The target was the cyanophage baseplate Pam3 plug gp18 domain-containing protein from Enterobacterales.

Target sequence, possibly a single domain: MQTITLQAIKAQEMTVRLGDQSVTLRIYQRTTGMYIDIGIDDLWIAQGVICLNGNKLVRYSHLGFQGELFFADTKGNDDPTYDGLGDRFLLFYATAEEMSAVA

Starting minibinder sequence: SEPRLKSIKASADDNASITVDVLVRSDEGEETITINVDPGATYKVFPDRPVRYLRVRVTNNGSTPVTYRVELEIEN

Predicted structure:
């Protein structure tokens, strides 16, 4: 299980390698919540996904994403906001094997 | 009108992570925008704020040389 480096800013985009995949993430703060767009090899597989504490961001296994992405509040049970990214609110990537071991 | 800092894009090769600190000053005040870049990754942030003065500092967080790139988009 690994943490994805995030900046404490309202809008950011990154391309990182997660497992065998080149993944593009766009993470942006709105008044209604924090949202994420997820892409693989320059193709968006999910857009406008609301970031809730502890919830899997890729909900459907057939979208081609290998593993799981989720936010966790390290100090409470709040949903992520931009000013706590990378410190209080961490984005985790876990492989399918790692998720099975936690069950 | 005051120019606007629209985006900052930063990347590093596989040899080290870097930290990019951009000091931004304008009539609205000043702030430092920090981007931590993992080895081999590309990050882009969108401050979209006024800028009259800026200064960029790049820190190599490793012990070996790293090739990096920082791009700023400024719009009038």
């Amino acid at each position: 299980m690994q943490t994805i480096t995030l900046q404490a800013i309202k809008a950011q985009e990154m391309t990182v390698r997660l497992g065998d995949q080149s993944v593009t993430l766009r993470i942006y703060q709105r008044t209604t919540g924090m949202y994420i767009d997820i892409g693989i090899d320059d193709l968006w597989i999910a857009q406008g996904v609301i970031c809730l504490n502890g919830n899997k961001l890729v909900r459907y296994s057939h979208l081609g994403f290998q593993g799981e992405l989720f936010f966790a509040d390290t100090k409470g049970n709040d949903d992520p906001t931009y000013d706590g990214l990378g410190d209080r609110f961490l984005l985790f990537y876990a492989t399918a094997e790692e998720m099975s071991a936690v069950a | 009108s005051e120019p606007r800092l629209k985006s900052i894009k930063a990347s590093a090769d596989d040899n080290a992570s870097i930290t990019v600190d951009v000091l931004v000053r304008s009539d609205e005040g000043e702030e430092t925008i920090t981007i931590n870049v993992d080895p081999g990754a590309t990050y882009k942030v969108f401050p979209d704020r006024p800028v009259r003065y800026l200064r960029v500092r790049v820190t190599n967080n490793g012990s070996t040389p790293v090739t990096y790139r920082v791009e700023l988009e400024i719009e009038n």

All structures and outcomes described here were predicted by computation and judged at the binding interface, not measured.

The first trial changed binder Thr34, Ala41 and Tyr43 to Leu, and Phe46 to Ser. Thr34 and Ala41 had only grazed the target, whereas Tyr43 lay against target Thr5 and Met14, hydrogen bonding to the former's backbone, and Phe46 covered target Ala11 and Gln12. The combination was computed to be strongly unfavorable, and no reliable bound arrangement emerged. Losing two aromatic rings may have removed too much contact surface.

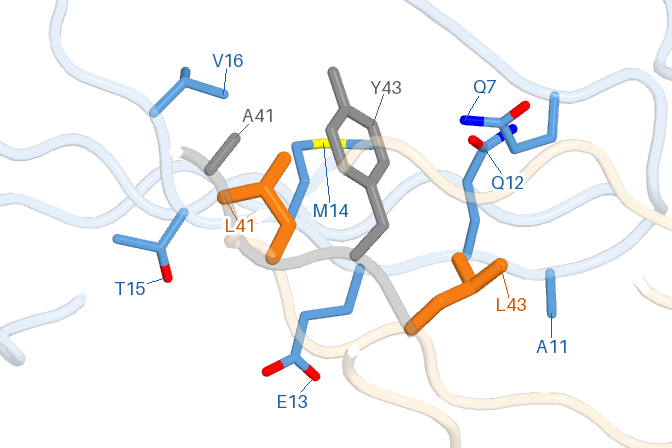
Tyr43 to Leu and Ala41 to Leu, laid onto the earlier pose near target Met14 and Val16, with old side chains gray, new ones orange and target residues blue. Here and below, any dashes link polar atoms that lie close in one sampled model; the text goes by what most predictions agree on, which may be fewer bonds.

The second trial combined Ile35 to Gln, Asp38 to Asn, Lys44 to Ala and Phe46 to Asn. Ile35 had rested on target Gln7, Asp38 had hydrogen bonded to target Thr5, and Lys44 and Phe46 had paired backbones with target Glu13 and Ala11. This variant was expected to be a much weaker binder. It could not be placed with confidence, perhaps because backbone pairing needed support from the replaced side chains.

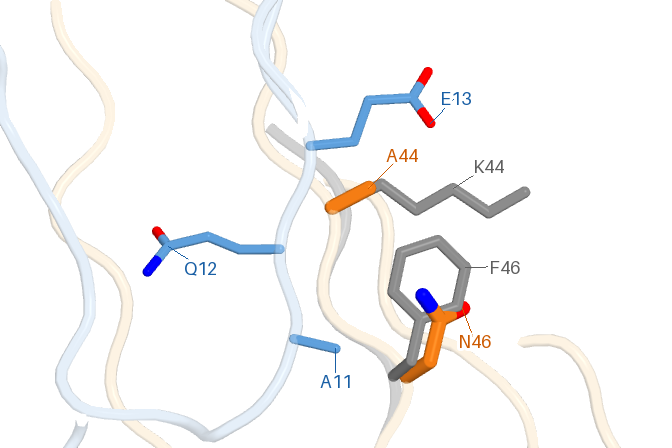
Phe46 to Asn and Lys44 to Ala, laid onto the earlier pose beside target Ala11, Gln12 and Glu13.

Next came Ala41 to Gln, in a loop brushing target Thr15 and Val16, and Tyr43 to Asn, on the fourth strand against target Thr5 and Met14. The pair was computed to be roughly neutral. Asn43 made only faint contact, but Gln41 reached target Val16 and Phe46 met target Glu13, gains that may have offset the missing ring.

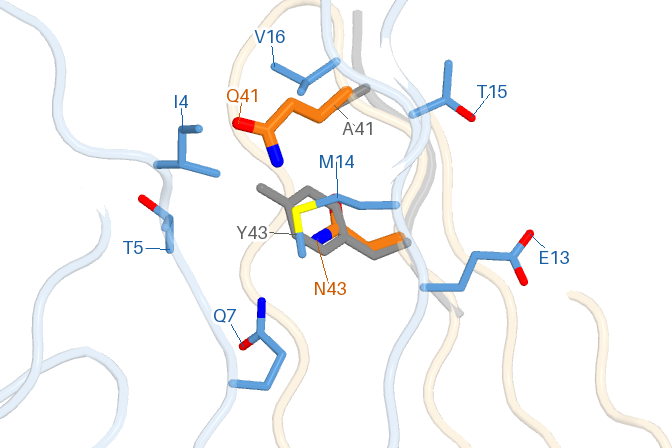
Tyr43 to Asn and Ala41 to Gln near target Thr5, Met14 and Val16.

The fourth trial changed Asn36, whose backbone bonded to target Gln7, to Tyr, and the Tyr43 that covered target Met14 to Val. A far weaker binder was expected. With no dependable model of the complex, the loss could not be traced to either edit.

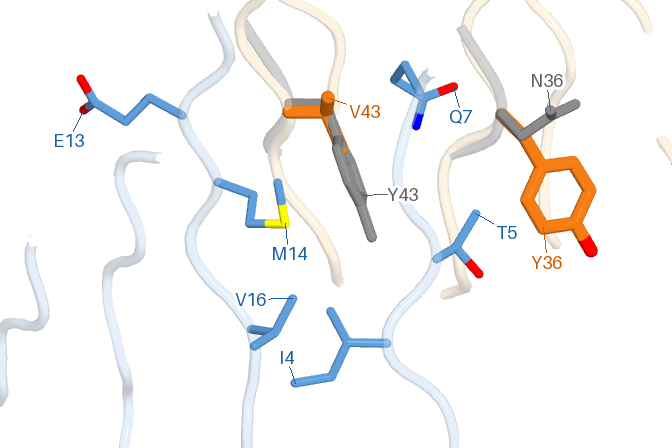
Tyr43 to Val and Asn36 to Tyr near target Thr5, Gln7 and Met14.

In the fifth trial, Tyr43 to Asp and Phe46 to Asp replaced the rings lying on target Met14 and Ala11. These edits were computed to be highly unfavorable, and the binder's placement became uncertain. Short, charged side chains are costly to withdraw from water and probably suited these partly nonpolar surfaces poorly.

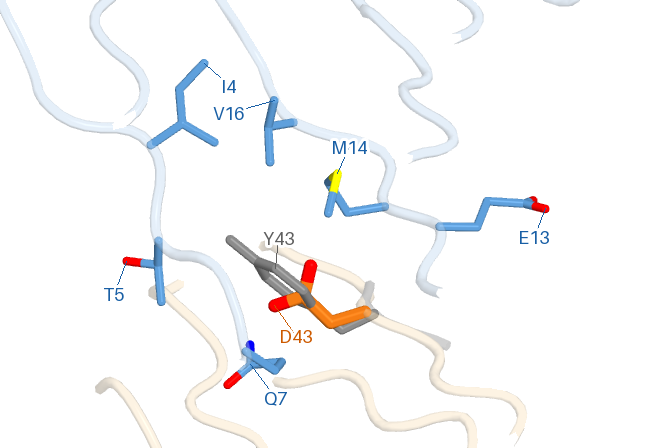
Tyr43 to Asp, laid onto the earlier pose near target Thr5 and Met14.

The sixth trial made Lys44 to Arg, opposite target Glu13, along with Glu28 to Val, Pro39 to Ala and Val51 to Ala at positions lacking persistent target contact. Predicted binding was essentially unchanged, so the starting design remained the baseline. Arg44 kept the backbone bond and also leaned on target Glu13, while Tyr43 reached target Val16, without evident net benefit.

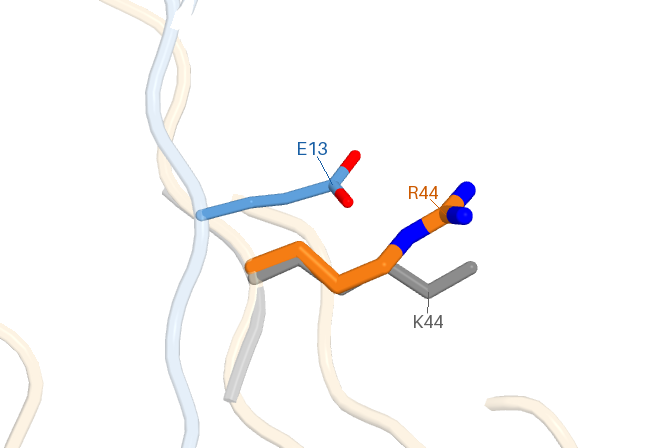
Lys44 to Arg beside target Glu13.

The seventh trial paired Thr42 to Arg with Lys44 to Arg, at fourth-strand positions whose backbones bonded to those of target Thr15 and Glu13. The result was computed to be favorable and became the baseline. Both arginines preserved the pairing and lay against their partners, and Arg42 added a hydrogen bond to target Thr15. Binder Phe46 and Pro47 also met target Glu13 and Ile9. Long side chains plausibly extended contact across the paired strands, although neither edit was tested alone.

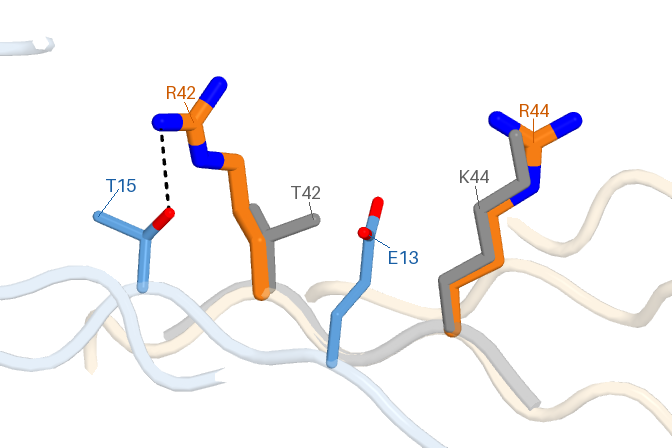
Thr42 to Arg and Lys44 to Arg opposite target Thr15 and Glu13.

The eighth trial introduced Asp13 to Ser and Ser26 to Lys, at binder loop positions with no regular target contact. The variant was expected to be a stronger binder, and both edits were carried forward. Neither new residue engaged the target, but binder Asp38 gained a bond to the backbone of target Thr5 and Asp48 met target Lys10, while Pro47 left target Ile9. The benefit was presumably indirect, through charge or loop shape.

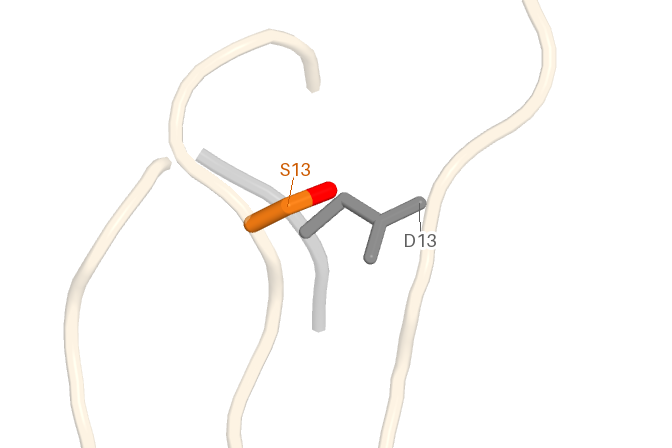
Asp13 to Ser, with no target residue near enough to be drawn.

The ninth trial tested Asn36 to His, at the backbone bond to target Gln7, with Pro39 to Ala, which lacked a target partner. The computed effect was negligible, and the baseline stood. His36 retained the bond, as expected of a main-chain interaction. Binder Asp48 gained a bond to target Lys10, while packing against target Thr5 and Gln12 diminished.

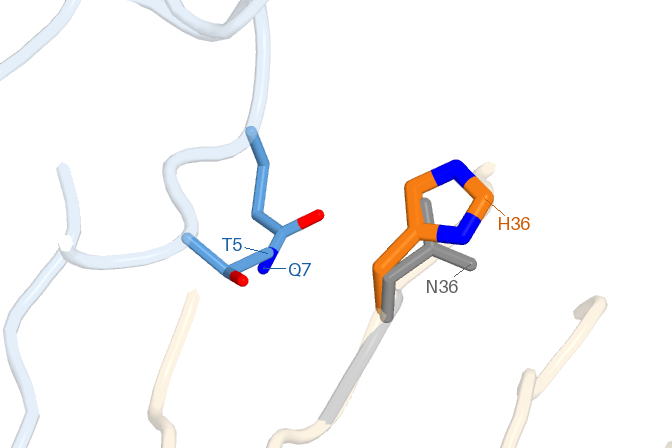
Asn36 to His near target Thr5 and Gln7.

In the tenth trial, Asn36 to His, again facing target Gln7, accompanied Ile33 to Val, a third-strand position without sustained contact. This pair was computed to be unfavorable. His36 kept its bond, Val33 grazed target Ile9 and Val45 reached target Gln12, but Asp48 lost its packing against target Lys10. These small shifts did not clearly explain the decline.

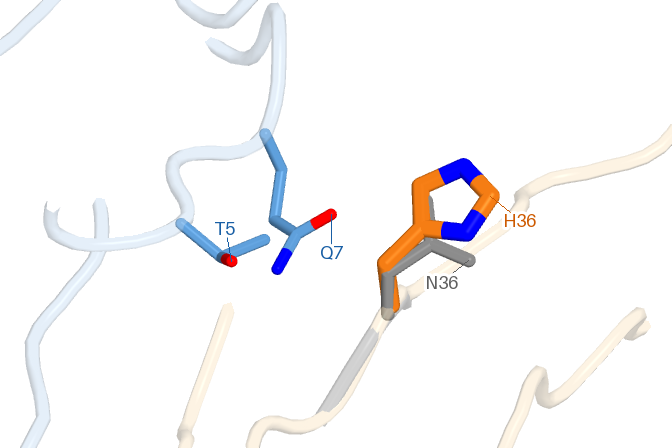
Asn36 to His beside target Thr5 and Gln7.

The eleventh trial made Asp38 to Arg and Arg42 to Val. Asp38 had formed hydrogen bonds with target Thr5, and Arg42 had lain along target Thr15. The design was expected to be a much weaker binder. Arg38 touched target Thr5 without bonding to it, and Val42 kept only the backbone pairing. Either the loss of a hydrogen bond acceptor or the shorter reach of valine could have been responsible.

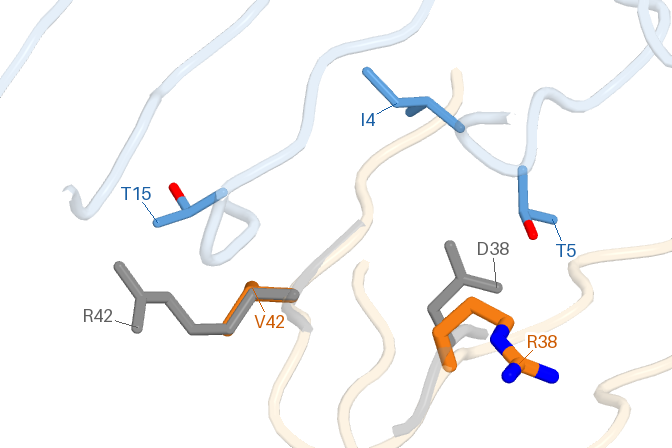
Arg42 to Val and Asp38 to Arg near target Thr15 and Thr5.

The twelfth trial combined Ser17 to Thr, Gly29 to Val, Ile33 to Val and Asn36 to His. Of the old residues, only Asn36 had a consistent partner, target Gln7. The set was computed to be favorable and became the baseline. His36 held that bond, Val33 brushed target Ile9 and Ala41 settled on target Val16, although Asp38 and Tyr43 lost their bonds to the backbone of target Thr5. Only Thr17 and Val29 distinguished this variant from the tenth, so one or both made the difference. Neither held any target contact, but such beta-branched residues favor strands and may have steadied the binder's sheet.

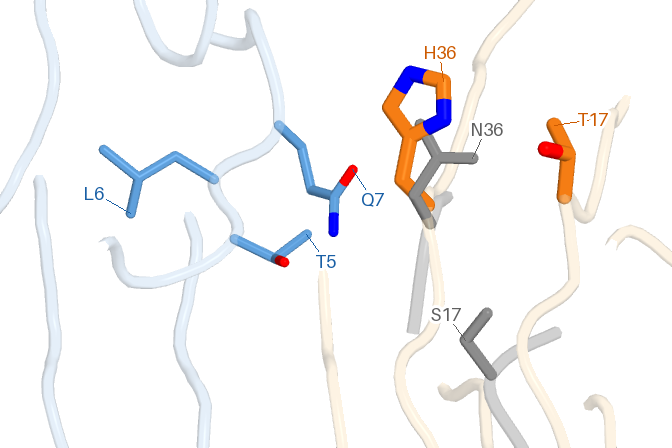
Asn36 to His and Ser17 to Thr, with target Thr5, Leu6 and Gln7.

The thirteenth trial changed His36, Ala41 and Tyr43 to Thr, and Val45 to Leu. Their partners had included target Gln7, Val16, Met14 and Ile9, respectively. The computed effect was strongly unfavorable. Leu45 added contact with target Gln12, but Thr41 and Thr43 scarcely reached the target, and both Thr36 and Ile35 lost their hold on target Gln7. The interface had apparently loosened at several points.

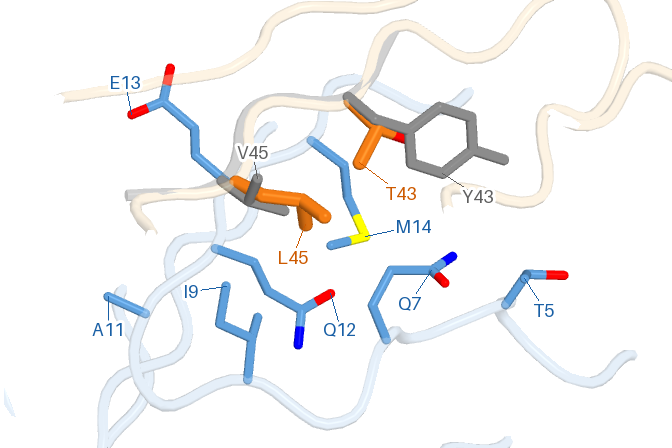
Val45 to Leu and Tyr43 to Thr near target Gln7, Ile9 and Met14.

Ala41 to His and Arg42 to Trp followed, at positions resting on target Val16 and Thr15. This design was expected to be a far weaker binder. Yet His41 bonded to the backbone of target Thr15 and reached as far as target Arg17, while Trp42 kept its pairing and spread over target Glu13, Met14 and Thr15. The broader contacts offered no explanation for the loss.

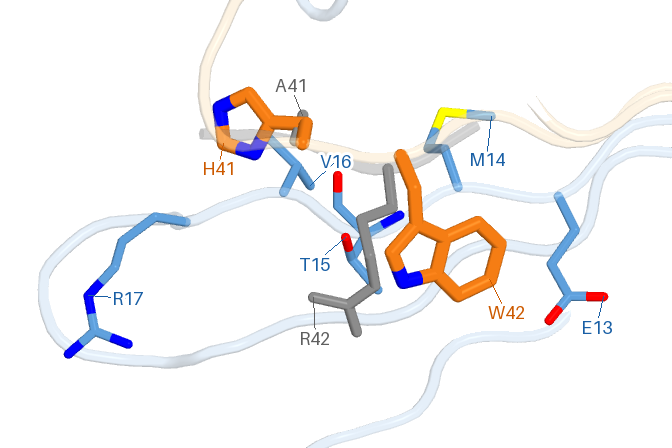
Arg42 to Trp and Ala41 to His along target Glu13 through Arg17.

The fifteenth trial made His36 to Gly, at the bond to target Gln7, and Val45 to Thr, where valine lay on target Gln7 and Ile9. Together they were computed to be very unfavorable. Gly36 kept its bond, but Thr45 retained only target Ile9, and Phe46 lost its backbone pairing with target Ala11. A hydroxyl in place of a methyl group, or a flexible glycine within a strand, may have disturbed the fit.

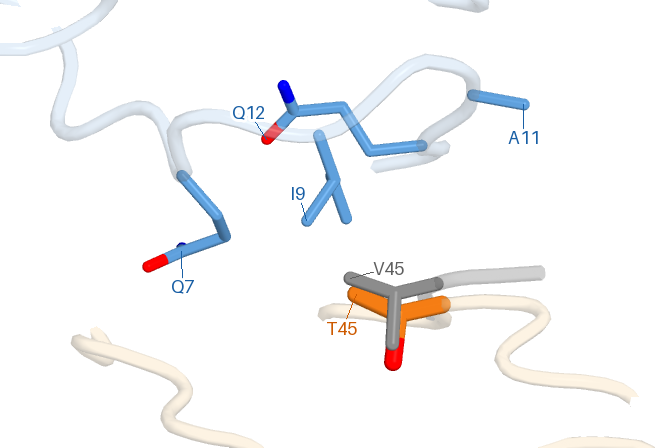
Val45 to Thr near target Gln7, Ile9 and Ala11.

The sixteenth trial changed Val33, which skimmed target Ile9, to Ala, and Tyr43, still against target Thr5 and Met14, to Pro. A much weaker binder was expected. Ala33 lost contact, Pro43 touched only lightly, and neighboring Ala41 and Arg42 came away from target Val16 and Thr15. Proline lacks a backbone amide hydrogen and fits strands poorly, so it probably disrupted the pairing.

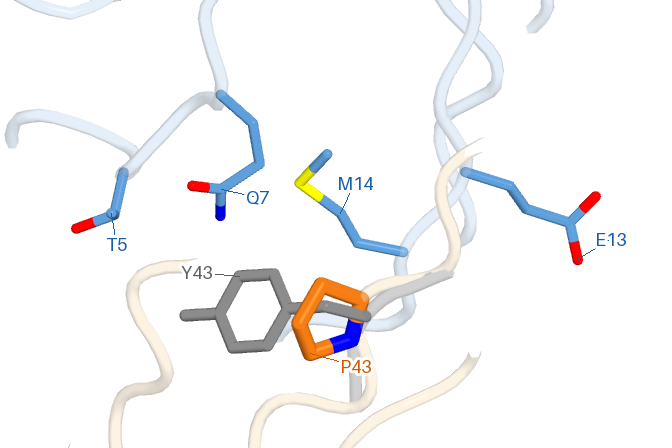
Tyr43 to Pro near target Thr5, Glu13 and Met14.

The best design was therefore that of the twelfth trial, expected to be a far stronger binder than the start. It carried Asp13 to Ser, Ser17 to Thr, Ser26 to Lys, Gly29 to Val, Ile33 to Val, Asn36 to His, Thr42 to Arg and Lys44 to Arg.

Final sequence: SEPRLKSIKASASDNATITVDVLVRKDEVEETVTIHVDPGARYRVFPDRPVRYLRVRVTNNGSTPVTYRVELEIEN

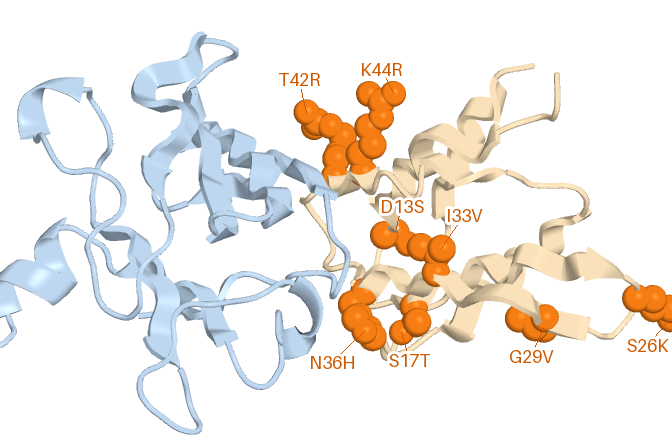
The final complex, with the target pale blue, the binder pale orange and side chains that differ from the start as orange spheres.

Overall, the predictions favored a binder that paired backbones with the target's strand, joining binder positions 42, 44 and 46 to target Thr15, Glu13 and Ala11. They preferred long arginines together at 42 and 44, aromatic Tyr43 on target Thr5 and Met14, nonpolar Val45 on target Gln7 and Ile9, and Phe46 on target Ala11 and Gln12. Asn could replace Tyr43 when accompanied by Gln41, so that ring was not indispensable. Ile35 and the backbone at 36 held target Gln7, Asp38 offered an acceptor to target Thr5, and a small Ala41 sufficed against target Val16. Strand-forming residues outside the contact surface also appeared helpful. The predictions disfavored combinations containing proline at 43, acids at 43 and 46, polar replacements at 45 or 46, arginine at 38, or bulky rings at 41 and 42, although none of these edits was tested singly.